A nanobody against a bacterial TfoX/Sxy family protein

The target, a bacterial TfoX/Sxy family protein: MAYSEELASRIRAALAHREAVTEKRMFGGLTFLVGGRMSCGVLRDDLVLRVSGQDYEEALAHPHARPMDFTGEPMKGFLYIGLEGYQRQEDLQRWLAQALAYVDAAPPKRTSRRPARKSPGGIAPRPT

The starting nanobody: QVQLQESGGGLVQAGDSLRLSCTTSGSTFSIKAIGWFRQAPGEEREFGASILGDGSTLYADSVKGRFTISRDNAKNTVYLQMNSLKAEDTAVYYCAATDDEASIFDNDWDYWGQGTQVTVSS

Structure prediction before any mutation:
């Protein structure tokens, strides 16, 4: 209902070689997390991307790119790509490579700096 | 520096309502979001709802329309009002917070409570 299943299938295929990929439904769309970090997603016919801060301004200059401003202000590093910006497979692959470059370059999550706390059920509270 | 304490969990019947509370303490000025995650036995922890510093709210699709997150700054407390509860809402509910706005869509956040059990019988 709220996201292109064709785009989702193309993203799954592109991420098939990656470990630790999970999917999460939010905003009526589909979000792909790599190692627990949001990487990309699908909302209606838009590709959702997370890119590095250094890539962000150039990515926004693309004619089909728009800032993600879910909270009323642009969120640095987050953007939407309209259908024309990714309908060619080469364009989709180029966008996804930027998203993967972000998650591959990101420092370890801050939870590695603090001890995990046990949940009441005996399962560690830290997601992995 | 930030401590979170959940309360309000319990056993209820399907269709009932329940309100969870999360009291925050410590150095809270840097907090960008407070939210609720939940974990059913044998499942991965999943996002439920969050409230940002500007009052904006985010919901997982599975709870949108049934759960409402709200904040009372005078009491340093964030609430999760859970209505129309279903058996699949049974989980340990964790309050969590992040001081990094870029992490609000991630599954890892910086600070976590101990969890409170919610059990919905049918």
């Amino acid at each position: 209902m709220a996201y292109s299943e064709e785009l989702a299938s193309r993203i799954r295929a592109a991420l098939a070689h990656r470990e630790a990929v999970t999917e999460k439904r939010m905003f009526g769309g589909l979000t792909f997390l790599v190692g627990g970090r949001m990487s990309c997603g699908v909302l209606r016919d838009d590709l959702v991307l997370r890119v590095s801060g250094q890539d962000y301004e150039e990515a926004l200059a693309h004619p089909h790119a728009r800032p993600m401003d879910f909270t009323g202000e642009p969120m640095k590093g987050f953007l939407y790509i309209g259908l024309e910006g990714y309908q060619r497979q080469e364009d989709l692959q180029r966008w996804l490579a930027q998203a993967l470059a972000y998650v591959d370059a990101a420092p370890p999550k801050r939870t590695s700096r603090r001890p995990a706390r046990k949940s009441p059920g005996g399962i560690a509270p830290r997601p992995t | 520096q930030v401590q979170l304490q959940e309360s309000g969990g319990g056993l209820v019947q399907a269709g009932d309502s329940l309100r969870l509370s999360c009291t925050t303490s410590g150095s809270t000025f840097s907090i960008k979001a407070i939210g609720w995650f939940r974990q059913a036995p044998g499942e991965e922890r999943e996002f439920g709802a969050s409230i940002l510093g500007d009052g904006s709210t985010l919901y997982a699709d599975s709870v949108k329309g049934r759960f409402t997150i709200s904040r009372d700054n005078a009491k340093n407390t964030v609430y999760l009002q859970m209505n129309s509860l279903k058996a699949e809402d049974t989980a340990v509910y964790y309050c969590a917070a992040t001081d990094d706005e870029a992490s609000i869509f991630d599954n890892d956040w910086d600070y976590w409570g101990q969890g409170t059990q919610v059990t919905v019988s049918s």

None of these binders was made or tested, so every structure and binding effect is a prediction. Residues are numbered sequentially along each chain, not by an antibody scheme.

The site combined a greasy surface with a basic rim. The target's strands supplied M26, M38 and F78, and its loops F27, M68, F70 and M75, with K24, R25, R37, R50 and K109 around them. In the starting model, the nanobody's CDR3 set F105 among the hydrophobic residues and paired D106 with the target's R50 and K109. From CDR2, L52 rested against the target's T71, and L58 against its F27 and F70. This design was the first running best.

1. Predicted binding by the A102W+I104L variant trailed far behind that of the running best. In CDR3, the backbone of A102 had hydrogen-bonded to the target's R50, and I104 had leaned on its M75. The variant could not be placed reliably, so there were no new contacts to read. A tryptophan may have been too bulky here, but the edits were not tested apart.

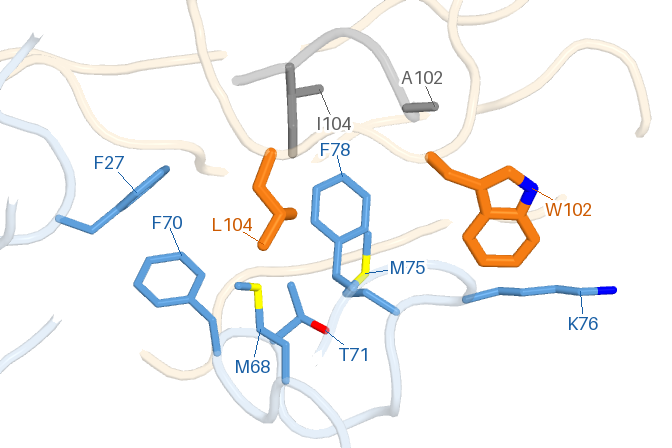
A102W and I104L near the target's F27, F70, M75 and F78, with old side chains in gray, new ones in orange and target residues in blue. Each close-up shows one of several predicted models, with close polar atoms joined by dashes; only those that persist from model to model count as bonds in the text.

2. What D54L+E101Y did, in the prediction, was leave binding about as it was. D54 in CDR2 had only grazed the target's T71, and E101 in CDR3 its M75. Now L54 lay against the target's G72 and E73, while Y101 covered its T71, E73 and M75 and hydrogen-bonded to E73. The pose shifted, adding a salt bridge from the binder's K32 to that glutamate but costing hydrogen bonds from the binder's D61 and A102. Gains and losses may have cancelled, and neither edit was kept.

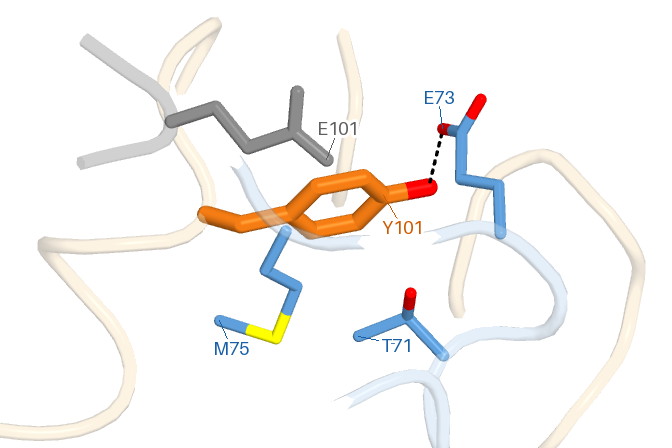
E101Y with the target's T71, E73 and M75.

3. Of the running best and the L58D+E101L variant, the better predicted binder was the variant, which became the new running best. The nanobody adopted a different pose. D58 gave up leucine's contact with the target's F70, lay against its M26 and F27, and hydrogen-bonded to the F27 backbone, which a leucine side chain cannot do. L101 settled against the target's T71 and M75, a largely nonpolar spot that glutamate had hardly used. Either edit, or both, could have driven the gain.

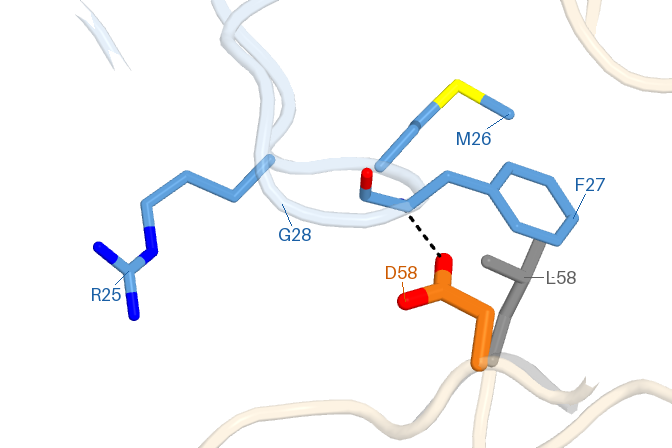
L58D beside the target's R25, M26, F27 and G28, with the old binder laid onto the new pose.

4. Next came L52M+N107S+Y111F, and the computed outcome was a decline in binding. M52 touched the same target residues as leucine had: F27, F70 and T71. In CDR3, S107 hydrogen-bonded to the target's K24, which asparagine had only brushed, and position 111 made no lasting contact either way. However, the pose moved, and K32 in CDR1 lost the salt bridge to the target's E73 that it had in the running best. That may have outweighed the new bond, and the edits were dropped.

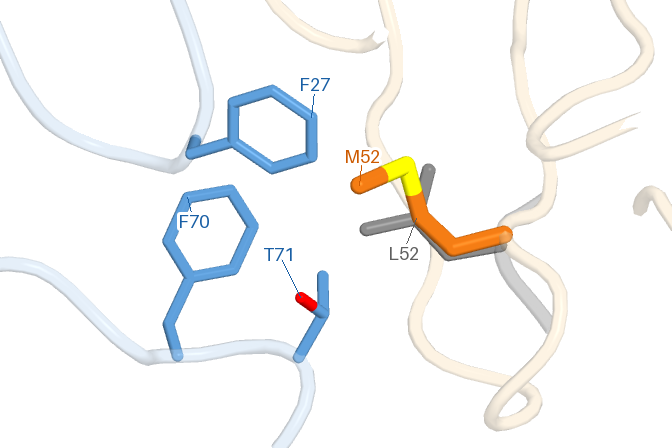
L52M against the target's F27, F70 and T71.

5. The D54N+D99L+N107E variant was predicted to bind more strongly than the running best, and replaced it. N54 kept aspartate's contact with the target's T71 and added hydrogen bonds to the backbone of F70 and T71; an amide can donate to backbone carbonyls, as a carboxylate cannot. E107 formed a salt bridge with the target's K24, and with a shift in pose the binder's D106 gained one with R37. Position 99 in CDR3 had no stable target contact before or after. The new polar pairings offered a plausible explanation, though no edit was isolated.

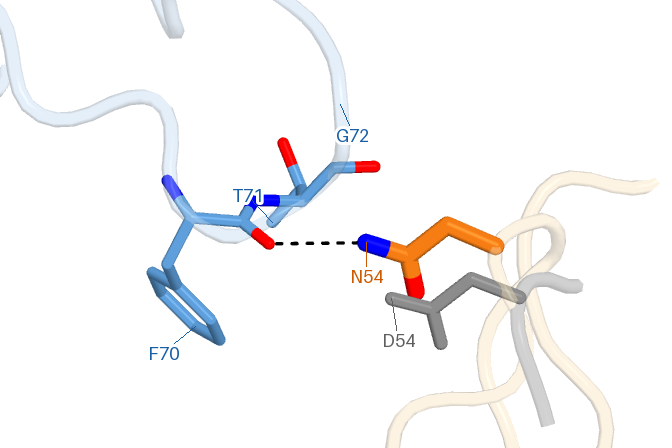
D54N beside the target's F70, T71 and G72.

6. The L52R+N54D variant showed a large loss in predicted affinity. R52 still reached the target's F70 and T71 but no longer its F27, and it brought a charge to a greasy surface. D54 lost the backbone hydrogen bonds and only skimmed the target's T71. As the nanobody shifted, its K32 salt bridge and D58 hydrogen bond went too, and new CDR3 contacts evidently did not compensate. The running best stood.

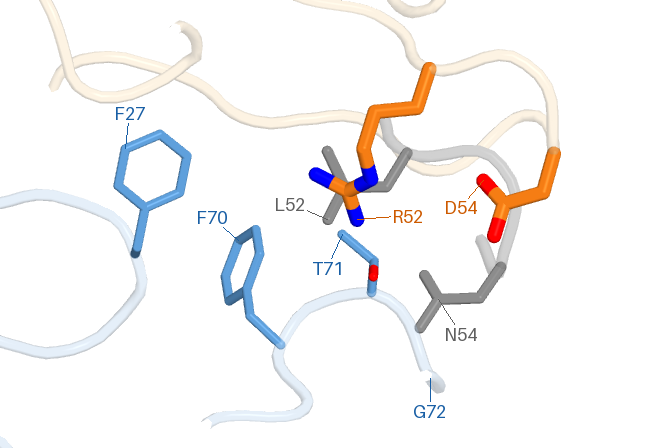
L52R and N54D with the target's F27, F70, T71 and G72.

7. Modelled binding by the L52H+D106L variant fell well short of that of the running best, and no trustworthy pose emerged. D106 had formed salt bridges with the target's R37 and R50 and hydrogen-bonded to its M38 backbone. Leucine can do none of this, so a polar anchor was probably lost. Histidine also replaced a nonpolar side chain beside the target's F27 and F70, and may have shared the blame.

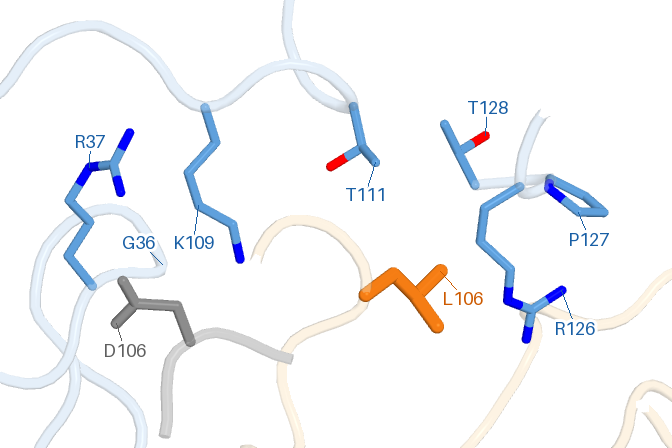
D106L near the target's G36, R37 and K109, with the variant laid onto the earlier design's pose.

8. The expected effect of L52Q+D106L was to reduce binding sharply. Again the model found no convincing placement. Trading histidine for glutamine at binder position 52 rescued nothing, which fitted the idea that the target's arginines needed their acidic partner. Both variants, though, also put a polar group where L52 had met the target's aromatic rings, so neither isolated D106L.

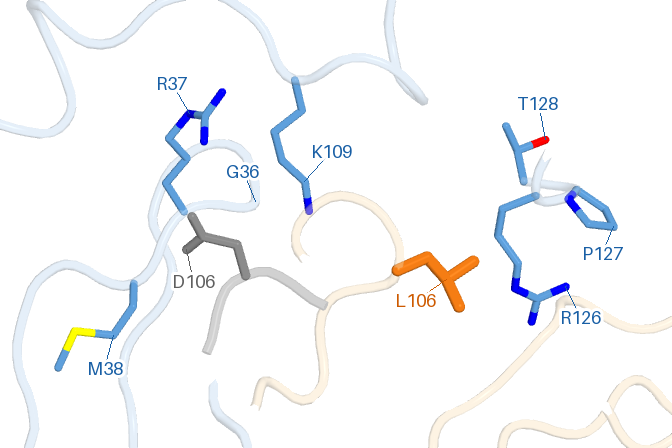
D106L near the target's R37, M38 and K109, with the variant laid onto the earlier design's pose.

9. Between the running best and the K32A+N54R+F105I variant, the prediction favored the running best by a wide margin. The variant's pose was too uncertain to interpret. K32 had paired with the target's E73, N54 had bonded to its loop backbone, and F105 had sat amid its M26, F27, M38, M68, F70, M75 and F78. A smaller, branched isoleucine would probably underfill that pocket, but all of these anchors were altered at once.

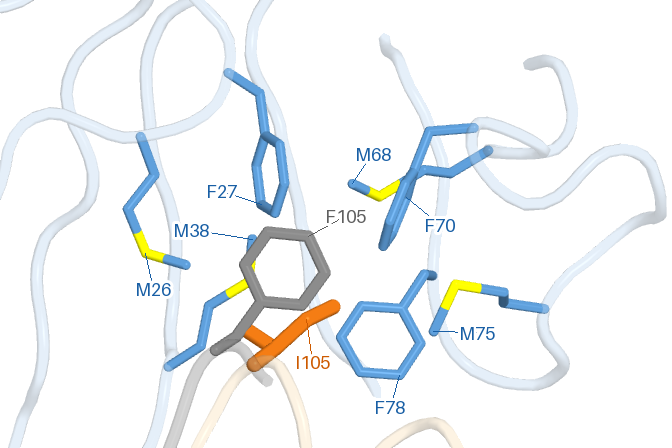
F105I among the target's M26, F27, M38, M68, F70, M75 and F78.

10. The binder was then given L52F+L101I, and the predicted result was a steep decline. F52 kept leucine's contacts with the target's F27, F70 and T71, and I101 kept those with T71 and M75. The pose shifted and the binder's D58 came away from the target's M26, but the contacts did not explain so large a drop. Shape may have mattered here as well as hydrophobicity.

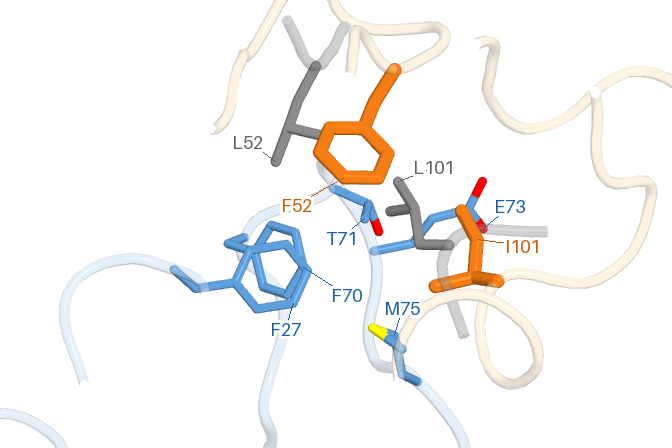
L52F and L101I with the target's F27, F70, T71, E73 and M75.

11. It seemed from the model that the L101Q+D106A variant bound far less strongly than the running best. It had no dependable pose. Alanine removed the carboxylate that had engaged the target's R37 and R50, while glutamine put a polar group where L101 had met its T71 and M75. This time the binder's L52 was intact, which strengthened the case for D106 without settling it.

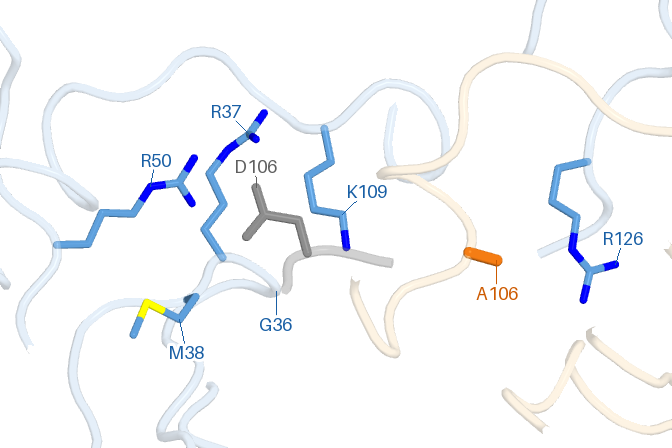
D106A near the target's R37, M38, R50 and K109, with the variant laid onto the earlier design's pose.

12. For K32H+D58M, computed affinity dropped a long way. H32, shorter than lysine and mostly uncharged, lost the salt bridge to the target's E73 and found no lasting replacement. M58 lay against the target's F27 and F70, giving up aspartate's M26 contact and its hydrogen bond to the F27 backbone. In the shifted pose, the binder's N54 also lost its bond to the target's F70. A new salt bridge from framework E44 to the target's K24 was apparently not enough.

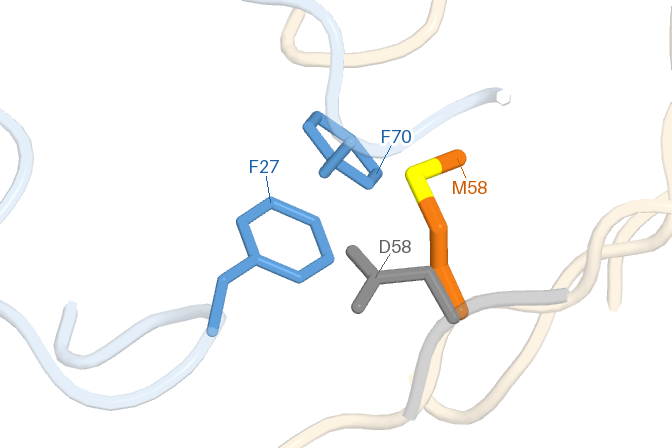
D58M beside the target's F27 and F70, with the old binder laid onto the new pose.

13. Predicted binding by the N54G+D58L variant lagged far behind that of the running best. Glycine had no side chain to bond with the target's F70 and T71 backbone, and made no persistent contact. L58 returned to the target's F27 and F70, as in the starting design, without the hydrogen bond. The binder's K32 and D61 lost their salt bridges to the target's E73 and R25 as well. As with the previous variant, this suggested that the polar CDR2 side chains helped hold the whole pose.

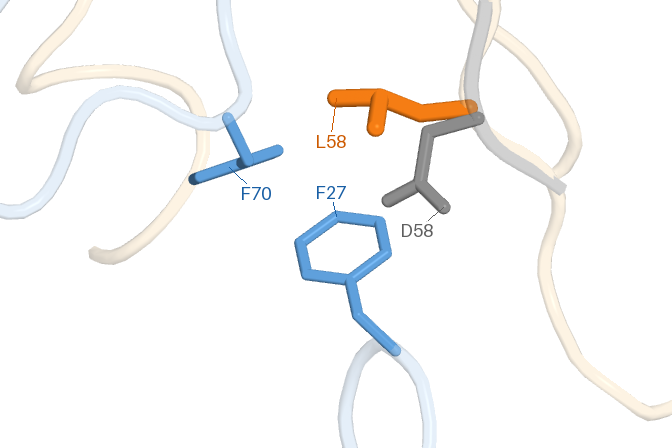
D58L beside the target's F27 and F70, with the old binder laid onto the new pose.

14. What K32N+F105W did was reduce predicted binding, though less severely. N32 no longer engaged the target's E73. W105 kept most of phenylalanine's hydrophobic neighbors but lost the target's M75, and the binder's L52 slipped off the target's T71. The pocket therefore seemed able to admit a larger ring, but its cost could not be separated from that of the missing salt bridge. Neither edit was carried forward.

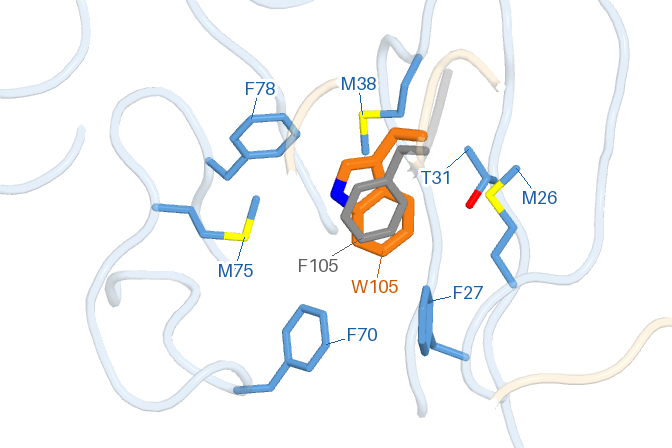
F105W among the target's M26, F27, T31, M38, F70, M75 and F78.

15. Of the running best and the S56I+I104V variant, the stronger binder in the model was the variant, and it took over. In CDR2, S56 had scarcely reached the target's F70, whereas I56 lay against both F27 and F70. In CDR3, V104 kept isoleucine's contact with the target's F27 using a smaller side chain. Added hydrophobic cover over those rings was the likeliest explanation, although the edits came together and the pose shifted.

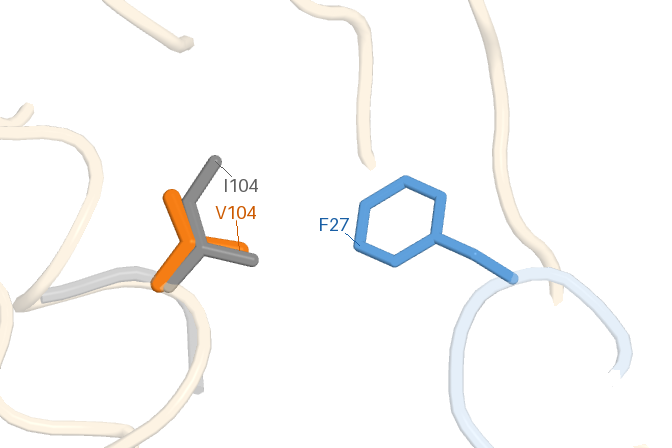
I104V beside the target's F27.

That variant was the best overall. It carried D54N, S56I, L58D, D99L, E101L, I104V and N107E, had a confidently modelled interface, and was predicted to bind far better than the starting nanobody.

Its sequence: QVQLQESGGGLVQAGDSLRLSCTTSGSTFSIKAIGWFRQAPGEEREFGASILGNGITDYADSVKGRFTISRDNAKNTVYLQMNSLKAEDTAVYYCAATLDLASVFDEDWDYWGQGTQVTVSS

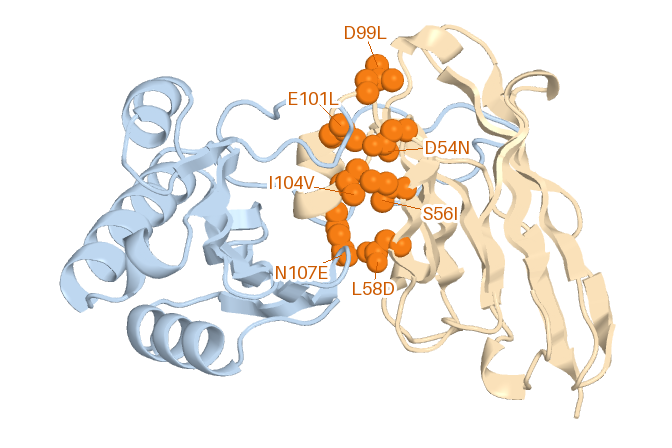
The final complex, with the target in pale blue, the binder in pale orange and side chains that differ from the start as orange spheres.

For this target, the predictions favor a hydrophobic center held by well-placed polar groups. At the center, they favor phenylalanine at binder position 105, in the pocket lined by the target's M26, F27, M38, M68, F70 and M75. Around it they favor aliphatic side chains: L52, I56 and V104 against the target's F27, and L101 against its T71 and M75.

At the rim, they favor acids facing the target's basic residues, with D106 at R50, E107 at K24 and D61 at R25, and the binder's K32 opposite the target's E73. In CDR2, they favor short side chains that bond to the target's backbone: N54 to F70 and T71, and D58 to F27.

They argue against removing the acid at binder position 106 or the lysine at 32, making 58 hydrophobic, or replacing L52 or F105, even with other nonpolar residues. Since every variant combined edits, each of these preferences remains an inference from the pattern of results.